Let's begin with a lysine. It stands on a strand of the target, a positively charged side chain in the middle of the site, with isoleucines and valines close by and a loop rich in acidic residues not far off. Any binder that lands here has to deal with all three: the charge, the grease and the acids. The target is a copper amine oxidase N-terminal domain-containing protein from Paenibacillus, and the binder is an antibody Fv.

The target chain reads: MDEKVLEFEQLPILVDGTTLVPMRKIFESLGAEIEWHAETSTVTAHKGQTTIQLTIDSDSAIINGELTKLDAPPIIKIGVTLVPVRFISESLGTKVEWKETTKTVQITSN

The starting binder, heavy chain then light chain, reads: VH: EVQLQESGPGLVKPSQSLSLTCTVTGYSITTPFRNNWLRQLPGNKLEWMGYISYFGYIRYNPSLKRRISITRDTSKNQFFLQLNSVTTEDTATYYCARSDITGLSEDTYWGQGTSVTVSS VL: DIQMTQTTSSLSASLGDRVTISCRASQDIYYDVNWYQQKPDGTVKLLIYYSNKLRSGVPSRFSGSGSGTDYSLTISNLDQDDIATYFCQQGLSTRWTFGGGTKLEIK

Predicted structure:
Amino acid sequence: MDEKVLEFEQLPILVDGTTLVPMRKIFESLGAEIEWHAETSTVTAHKGQTTIQLTIDSDSAIINGELTKLDAPPIIKIGVTLVPVRFISESLGTKVEWKETTKTVQITSN
Amino acid sequence: EVQLQESGPGLVKPSQSLSLTCTVTGYSITTPFRNNWLRQLPGNKLEWMGYISYFGYIRYNPSLKRRISITRDTSKNQFFLQLNSVTTEDTATYYCARSDITGLSEDTYWGQGTSVTVSS
Amino acid sequence: DIQMTQTTSSLSASLGDRVTISCRASQDIYYDVNWYQQKPDGTVKLLIYYSNKLRSGVPSRFSGSGSGTDYSLTISNLDQDDIATYFCQQGLSTRWTFGGGTKLEIK
Repeated sequence: MDEKVLEFEQLPILVDGTTLVPMRKIFESLGAEIEWHAETSTVTAHKGQTTIQLTIDSDSAIINGELTKLDAPPIIKIGVTLVPVRFISESLGTKVEWKETTKTVQITSN
Repeated sequence: EVQLQESGPGLVKPSQSLSLTCTVTGYSITTPFRNNWLRQLPGNKLEWMGYISYFGYIRYNPSLKRRISITRDTSKNQFFLQLNSVTTEDTATYYCARSDITGLSEDTYWGQGTSVTVSS
Repeated sequence: DIQMTQTTSSLSASLGDRVTISCRASQDIYYDVNWYQQKPDGTVKLLIYYSNKLRSGVPSRFSGSGSGTDYSLTISNLDQDDIATYFCQQGLSTRWTFGGGTKLEIK
């Protein structure tokens, strides 16, 4: 079993019962390319044939052209985009877990 | 210069609807910001009521969700508050405010406020 | 809901003094606290954002600090123009909540 443990300058936060995690570091650690589009406040990400589109404040995202509901809207805190941890797992097909006791994100490859 | 200006009736009867307009100059409400309504109740109680975003996305305070409506008219650069079924407990100074979506809140601006009394 | 508490409702101080206004959140708010000045005429202005970042145009005698649940605003070298009510506000969730305010008077 392959396992990655990531540490962050911007820690995950709990907002309205949902754990939000820094998106860029996790996606880039999994080989995704991320692009920010300031005029629409939209993040696009590409990994292999997977295409992801997120818009700040929207409670839905687009994965490979299909609309997906989010547990909470993406937000920005001090230049860092934060997204629900479940969304990362679903969009990339990897197991992504927040470990409260160690304050780390663990990524388990398949 | 960024300015937000509240307008509307200063007196509303109980059980009626409160309707306010925020007129915006110095930026377009379609620029990437949140356009908020807030109120200050007696006793310095500031309450966030809701916002409409630059692309029309809306969030409400859950405590008001059944009575509040926020809309906008982009051609007039205005956004609106409607609060239904008001009581005397809705007597407050009402503010509109712009806030930033990037987490760098330096670009936050408030209107001057408009006093609304709910009374028979 | 995240509760914001300012236990001191009013302060009286002298010109040139240094005062500290405290604010406590009901949960960790990860530095996402803003401080506002409300003048007697009702005008509201942002002073400090994200715990310790000074808004452009605000005098450097204003500063903020804190972490976790406990945050504070410090005003040094008090000036007559500082007569106002000061509010903390958490911006962690989109549902903003505010402290009850601290009224500052210059004696």

Residues are numbered sequentially along each chain. Everything here, structures and binding effects alike, is computed from models; nothing has been measured.

The lysine is the target's K77. In the starting model, light-chain D32 forms a salt bridge with it, and light-chain G91 and L92 hydrogen-bond to it through their own backbone. Across the site, heavy-chain R34 pairs with the target's D57. This design is our first template, and each candidate is compared with the template of the moment.

The first candidate carries light-chain L92→F, in CDR-L3. What L92→F produces, where the target is concerned, is predicted to be essentially unaltered binding, so the template stays. L92 rests against target I13 and V15; F92 keeps I13 and the backbone hydrogen bond to K77 but loses V15. One greasy side chain replaces another, which probably explains the small effect.

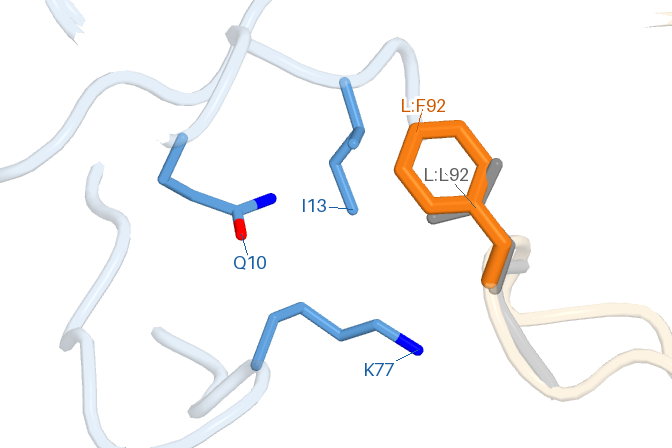
Light-chain L92→F near target Q10, I13 and K77, with the old binder laid onto the new pose; old side chain gray, new one orange, target residues blue. Here and below, any dashes link polar atoms that lie close in one sampled model; the text follows the consensus of the predictions, so the two can differ.

Next, light-chain Y50→K, in CDR-L2. Introducing Y50→K into the binder is predicted to lower its affinity for the target, and the template stays. Y50 lies against target I78, while K50 gives no pose the model can trust. A likely reason is that a charged chain is a poor substitute for an aromatic ring beside an isoleucine.

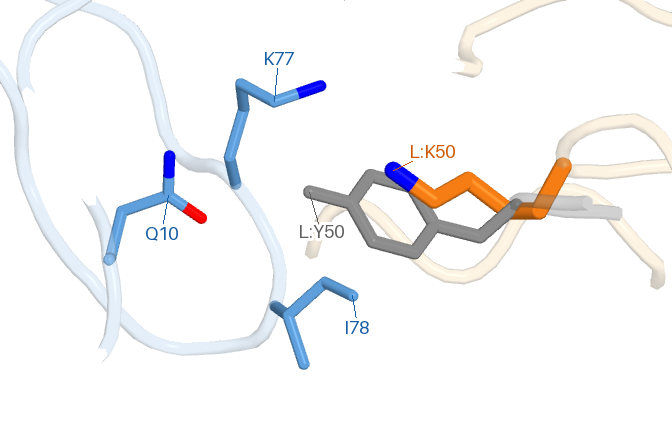
Light-chain Y50→K, with target Q10, K77 and I78.

Now three heavy-chain substitutions together: P32→Y and R34→Q in CDR-H1, and R59→K in CDR-H2. So, this variant versus the template: they are predicted to bind about the same, and the template stays. Q34 loses the salt bridge to target D57, but K59 now forms salt bridges with D57 and D59. One positive charge may be standing in for another, though the trio can't be separated. Y32 has only a glancing contact with the target, much as P32 did.

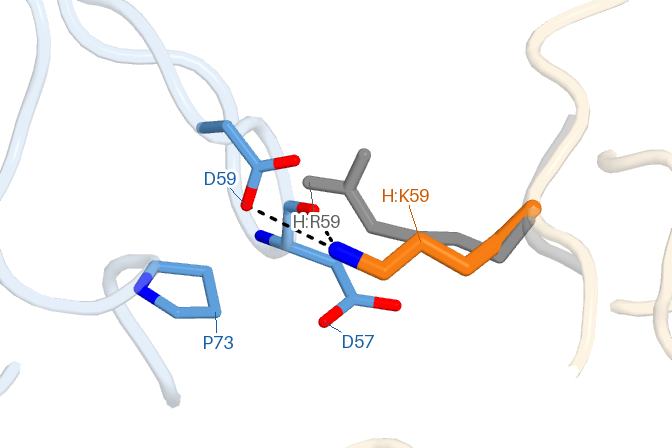
Heavy-chain R59→K near target D57, D59 and P73, with the old binder laid onto the new pose.

The following candidate is heavy-chain S53→A, in CDR-H2. With S53→A, the binder is expected to bind about as tightly as before; the template is unchanged. S53 has no lasting contact in this template, and A53 only grazes target D57. There is little here to lose, which fits the flat result.

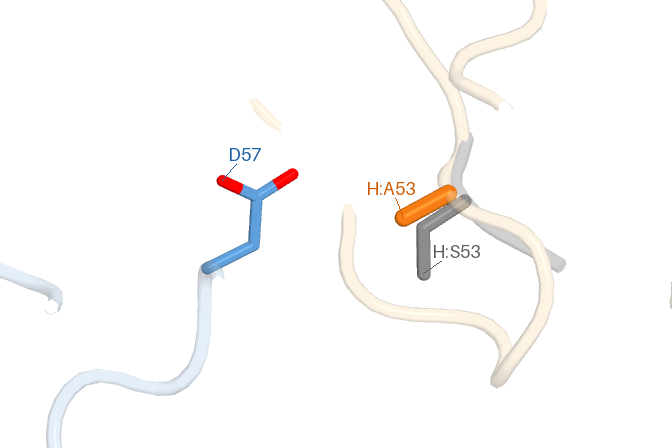
Heavy-chain S53→A beside target D57.

Back to light-chain position 92, this time with L92→H. What L92→H produces, where the target is concerned, is again predicted to be much the same binding, and the template stays. H92 gives up the contacts with target I13 and V15 but keeps the backbone hydrogen bond to K77. The inference is that the side chain here matters rather little.

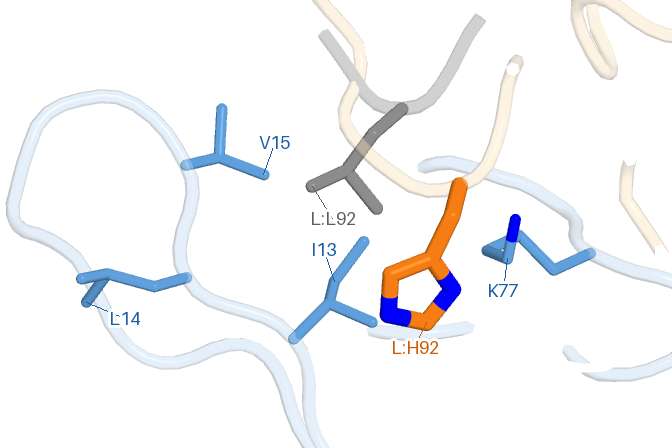
Light-chain L92→H, with target I13, L14, V15 and K77.

Over to CDR-H3, and heavy-chain I101→S. Introducing I101→S into the binder is predicted to lower its affinity for the target by a large margin, so the template stays. I101 sits lightly against target S41, I56, D57 and I76, and with S101 the model finds no reliable pose. A small polar side chain probably suits the neighboring isoleucines less well, although such light contacts don't explain so large a drop.

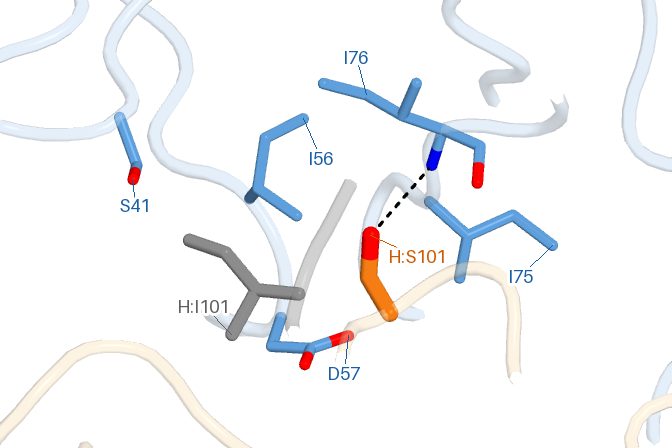
Heavy-chain I101→S among target S41, I56, D57, I75 and I76.

Then light-chain D32→L, in CDR-L1, right at our lysine. So, the D32→L variant versus the template: the variant is predicted to bind far weaker, and the template stays. D32 holds target K77 by a salt bridge; L32 has no charge to offer, and the pose is no longer dependable. Losing that charge pair is the likely cause.

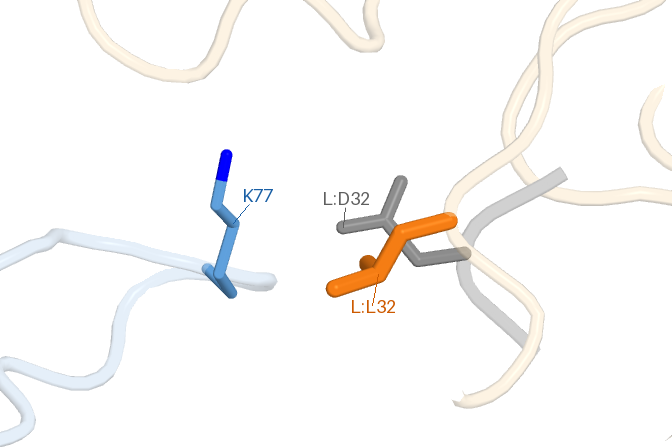
Light-chain D32→L facing target K77.

Three substitutions now arrive together in CDR-L3 of the light chain: G91→D, L92→Y and T94→I. With this set, the binder is expected to bind more tightly, and it becomes the new template. D91 keeps the backbone hydrogen bond to target K77 and adds a salt bridge. I94 settles against V15, where T94 had no steady contact, while Y92 touches the target only lightly. An extra negative charge near the lysine and a greasy side chain near the valine both make sense, but nothing here says which one matters.

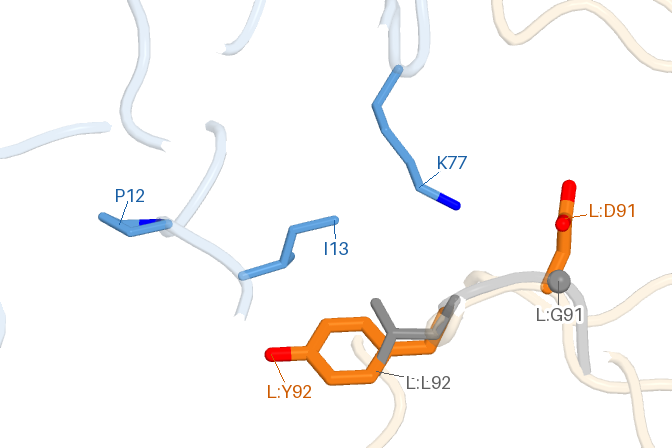
Light-chain L92→Y and G91→D near target P12, I13 and K77, with the old binder laid onto the new pose.

On the new template, we try heavy-chain R34→Y in CDR-H1. What R34→Y produces, where the target is concerned, is predicted to be far weaker binding, so the template stays. The salt bridge to target D57 goes, and no trustworthy pose replaces it. Tyrosine carries no positive charge for that aspartate. When Q34 was tolerated earlier, K59 had arrived alongside it.

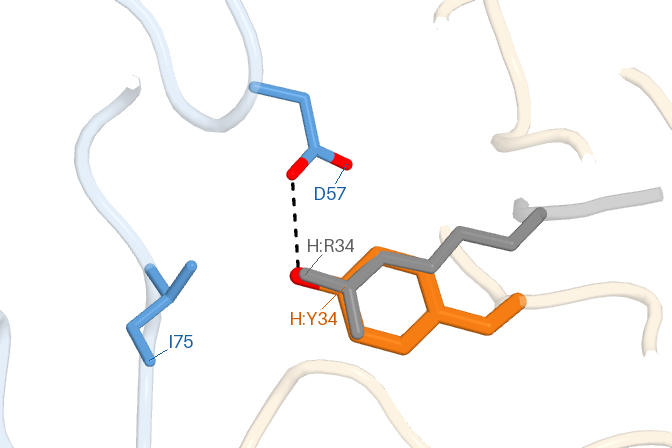
Heavy-chain R34→Y, with target D57 and I75.

Another trio: heavy-chain Y57→L in CDR-H2, with light-chain D32→E in CDR-L1 and R95→G in CDR-L3. Introducing these into the binder is predicted to lower its affinity for the target dramatically, and the template stays. Yet E32 keeps the salt bridge to target K77, and L57 still meets P73, trading D59 for D57. Position 95 has no steady contact either way. The contacts don't account for the fall, and no single substitution can be blamed.

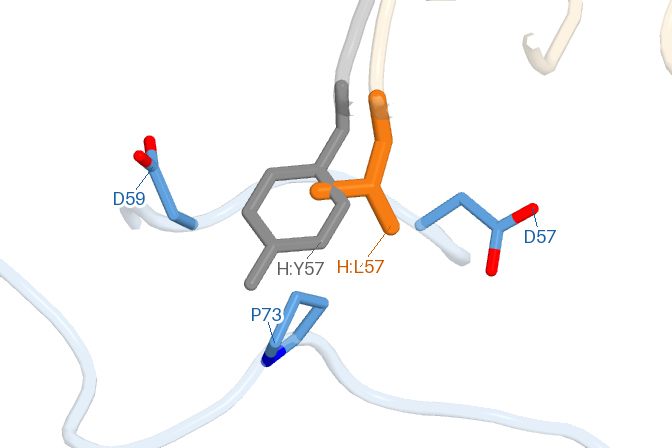
Heavy-chain Y57→L near target D57, D59 and P73.

Position 92 of the light chain once more, now Y92→P. So, the Y92→P variant versus the template: the variant is predicted to bind tighter, and it becomes the new template. Oddly, P92 has no steady contact with the target, and D91 loses its backbone hydrogen bond to K77 while keeping the salt bridge. The contacts don't explain this gain.

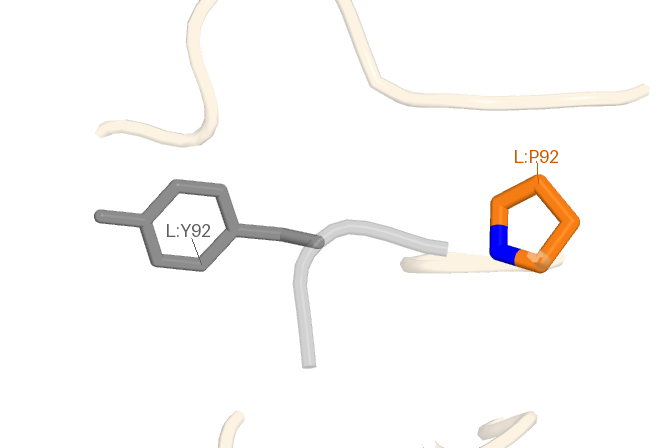
Light-chain Y92→P, with the old binder laid onto the new pose; no target residue is close enough to be drawn.

Next door in CDR-L1 comes light-chain Y31→Q. With Y31→Q, the binder is expected to bind about as tightly as the template, which stays. Neither side chain has a steady contact with the target, so a flat result is unsurprising.

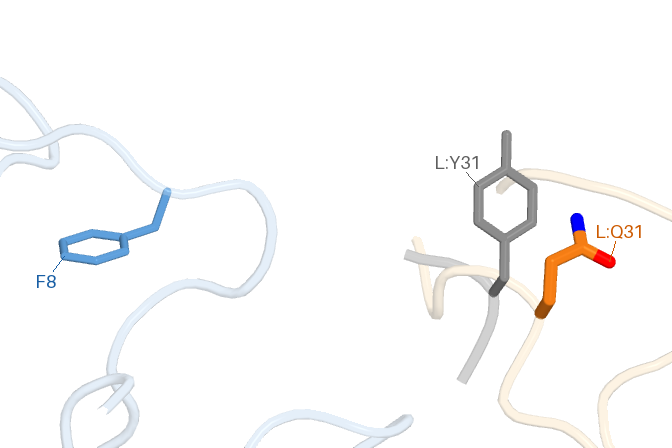
Light-chain Y31→Q, with target F8.

In CDR-H2 we have heavy-chain F55→T. What F55→T produces, where the target is concerned, is predicted to be tighter binding, and this candidate becomes the template. F55 lies against target T55 and S58. The new T55 of the heavy chain reaches D57 and S58, and its side chain hydrogen-bonds to the backbone of D57. A small polar side chain probably suits this polar loop better than a bulky aromatic one.

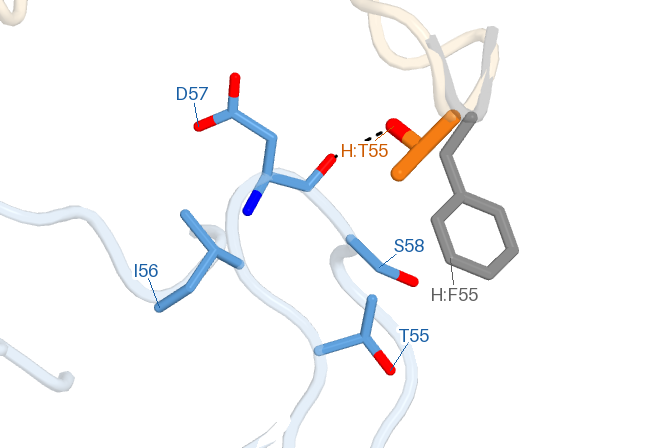
Heavy-chain F55→T, with target T55, I56, D57 and S58.

Staying in CDR-H2, heavy-chain R59→Y. Introducing R59→Y into the binder is predicted to keep its affinity for the target about where it was, and the template stays. R59 makes a salt bridge with target D16; Y59 lies against V15 and D16 instead. Aromatic contact may be making up for the lost charge.

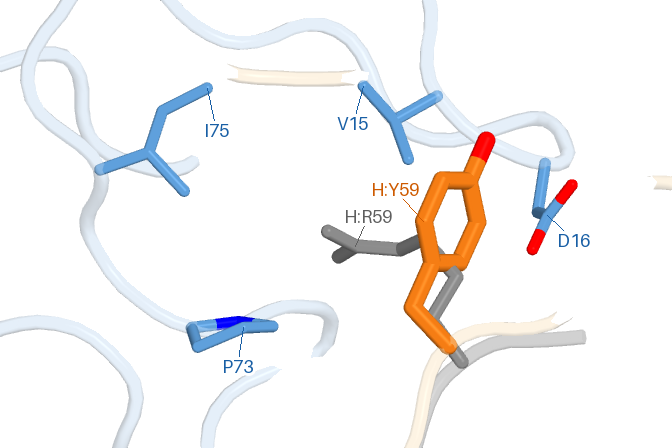
Heavy-chain R59→Y, with target V15, D16, P73 and I75.

And three more together: heavy-chain P32→L in CDR-H1 and S53→Y in CDR-H2, with light-chain Y50→E in CDR-L2. So, this variant versus the template: it is predicted to bind far weaker, and the template stays. Y53 loses the hydrogen bond S53 made to target D57, heavy-chain T55 lets go of D57, and E50 only brushes I78. Several contacts fail at once, so the blame stays shared.

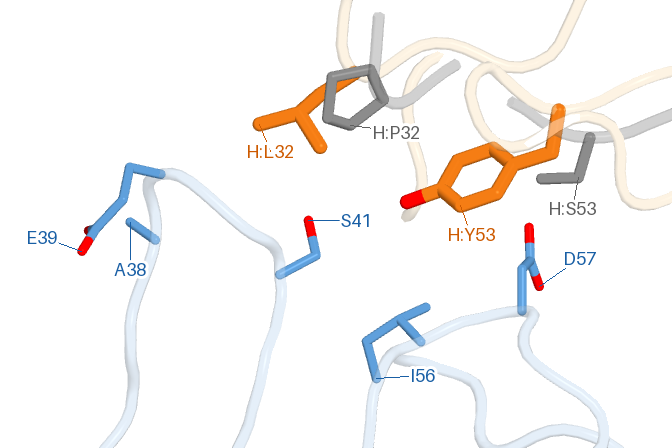
Heavy-chain S53→Y and P32→L near target A38, E39, S41, I56 and D57.

That leaves the F55→T candidate as the overall best, predicted to bind far better than the start. It carries heavy-chain F55→T and light-chain G91→D, L92→P and T94→I.

The best design reads: VH: EVQLQESGPGLVKPSQSLSLTCTVTGYSITTPFRNNWLRQLPGNKLEWMGYISYTGYIRYNPSLKRRISITRDTSKNQFFLQLNSVTTEDTATYYCARSDITGLSEDTYWGQGTSVTVSS VL: DIQMTQTTSSLSASLGDRVTISCRASQDIYYDVNWYQQKPDGTVKLLIYYSNKLRSGVPSRFSGSGSGTDYSLTISNLDQDDIATYFCQQDPSIRWTFGGGTKLEIK

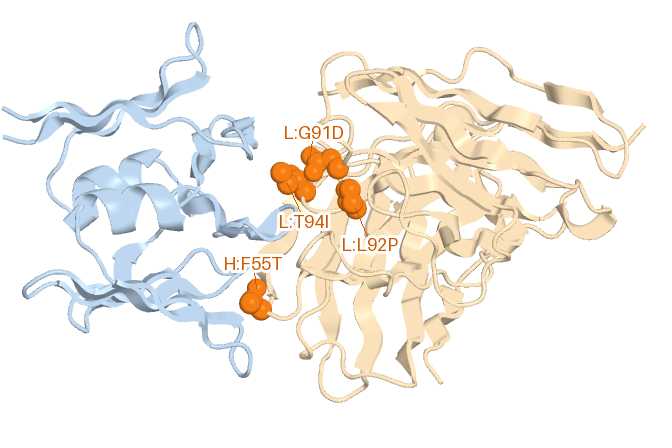
The whole final complex, target pale blue and binder pale orange, with the side chains that differ from the start as orange spheres.

So what does this target want? The predictions favor negative charge facing K77: keep aspartate at light-chain 32, and probably at 91, though D91 came in with two partners. Glutamate at 32 is unresolved. For target D57, they favor arginine at heavy-chain 34 and a small polar threonine at 55. Greasy contacts matter too: isoleucine at heavy-chain 101, tyrosine at light-chain 50 against I78, and perhaps isoleucine at light-chain 94 against I13, V15 and I75. Light-chain 92 is forgiving, with proline favored for reasons the contacts don't show. Heavy-chain 59 tolerates tyrosine, and lysine was tolerated in company. What to avoid is uncharged leucine at light-chain 32, tyrosine at heavy-chain 34, serine at heavy-chain 101 and lysine at light-chain 50. Be wary of glutamate at light-chain 50 and tyrosine at heavy-chain 53, which have been seen only together, in a candidate that fell far behind.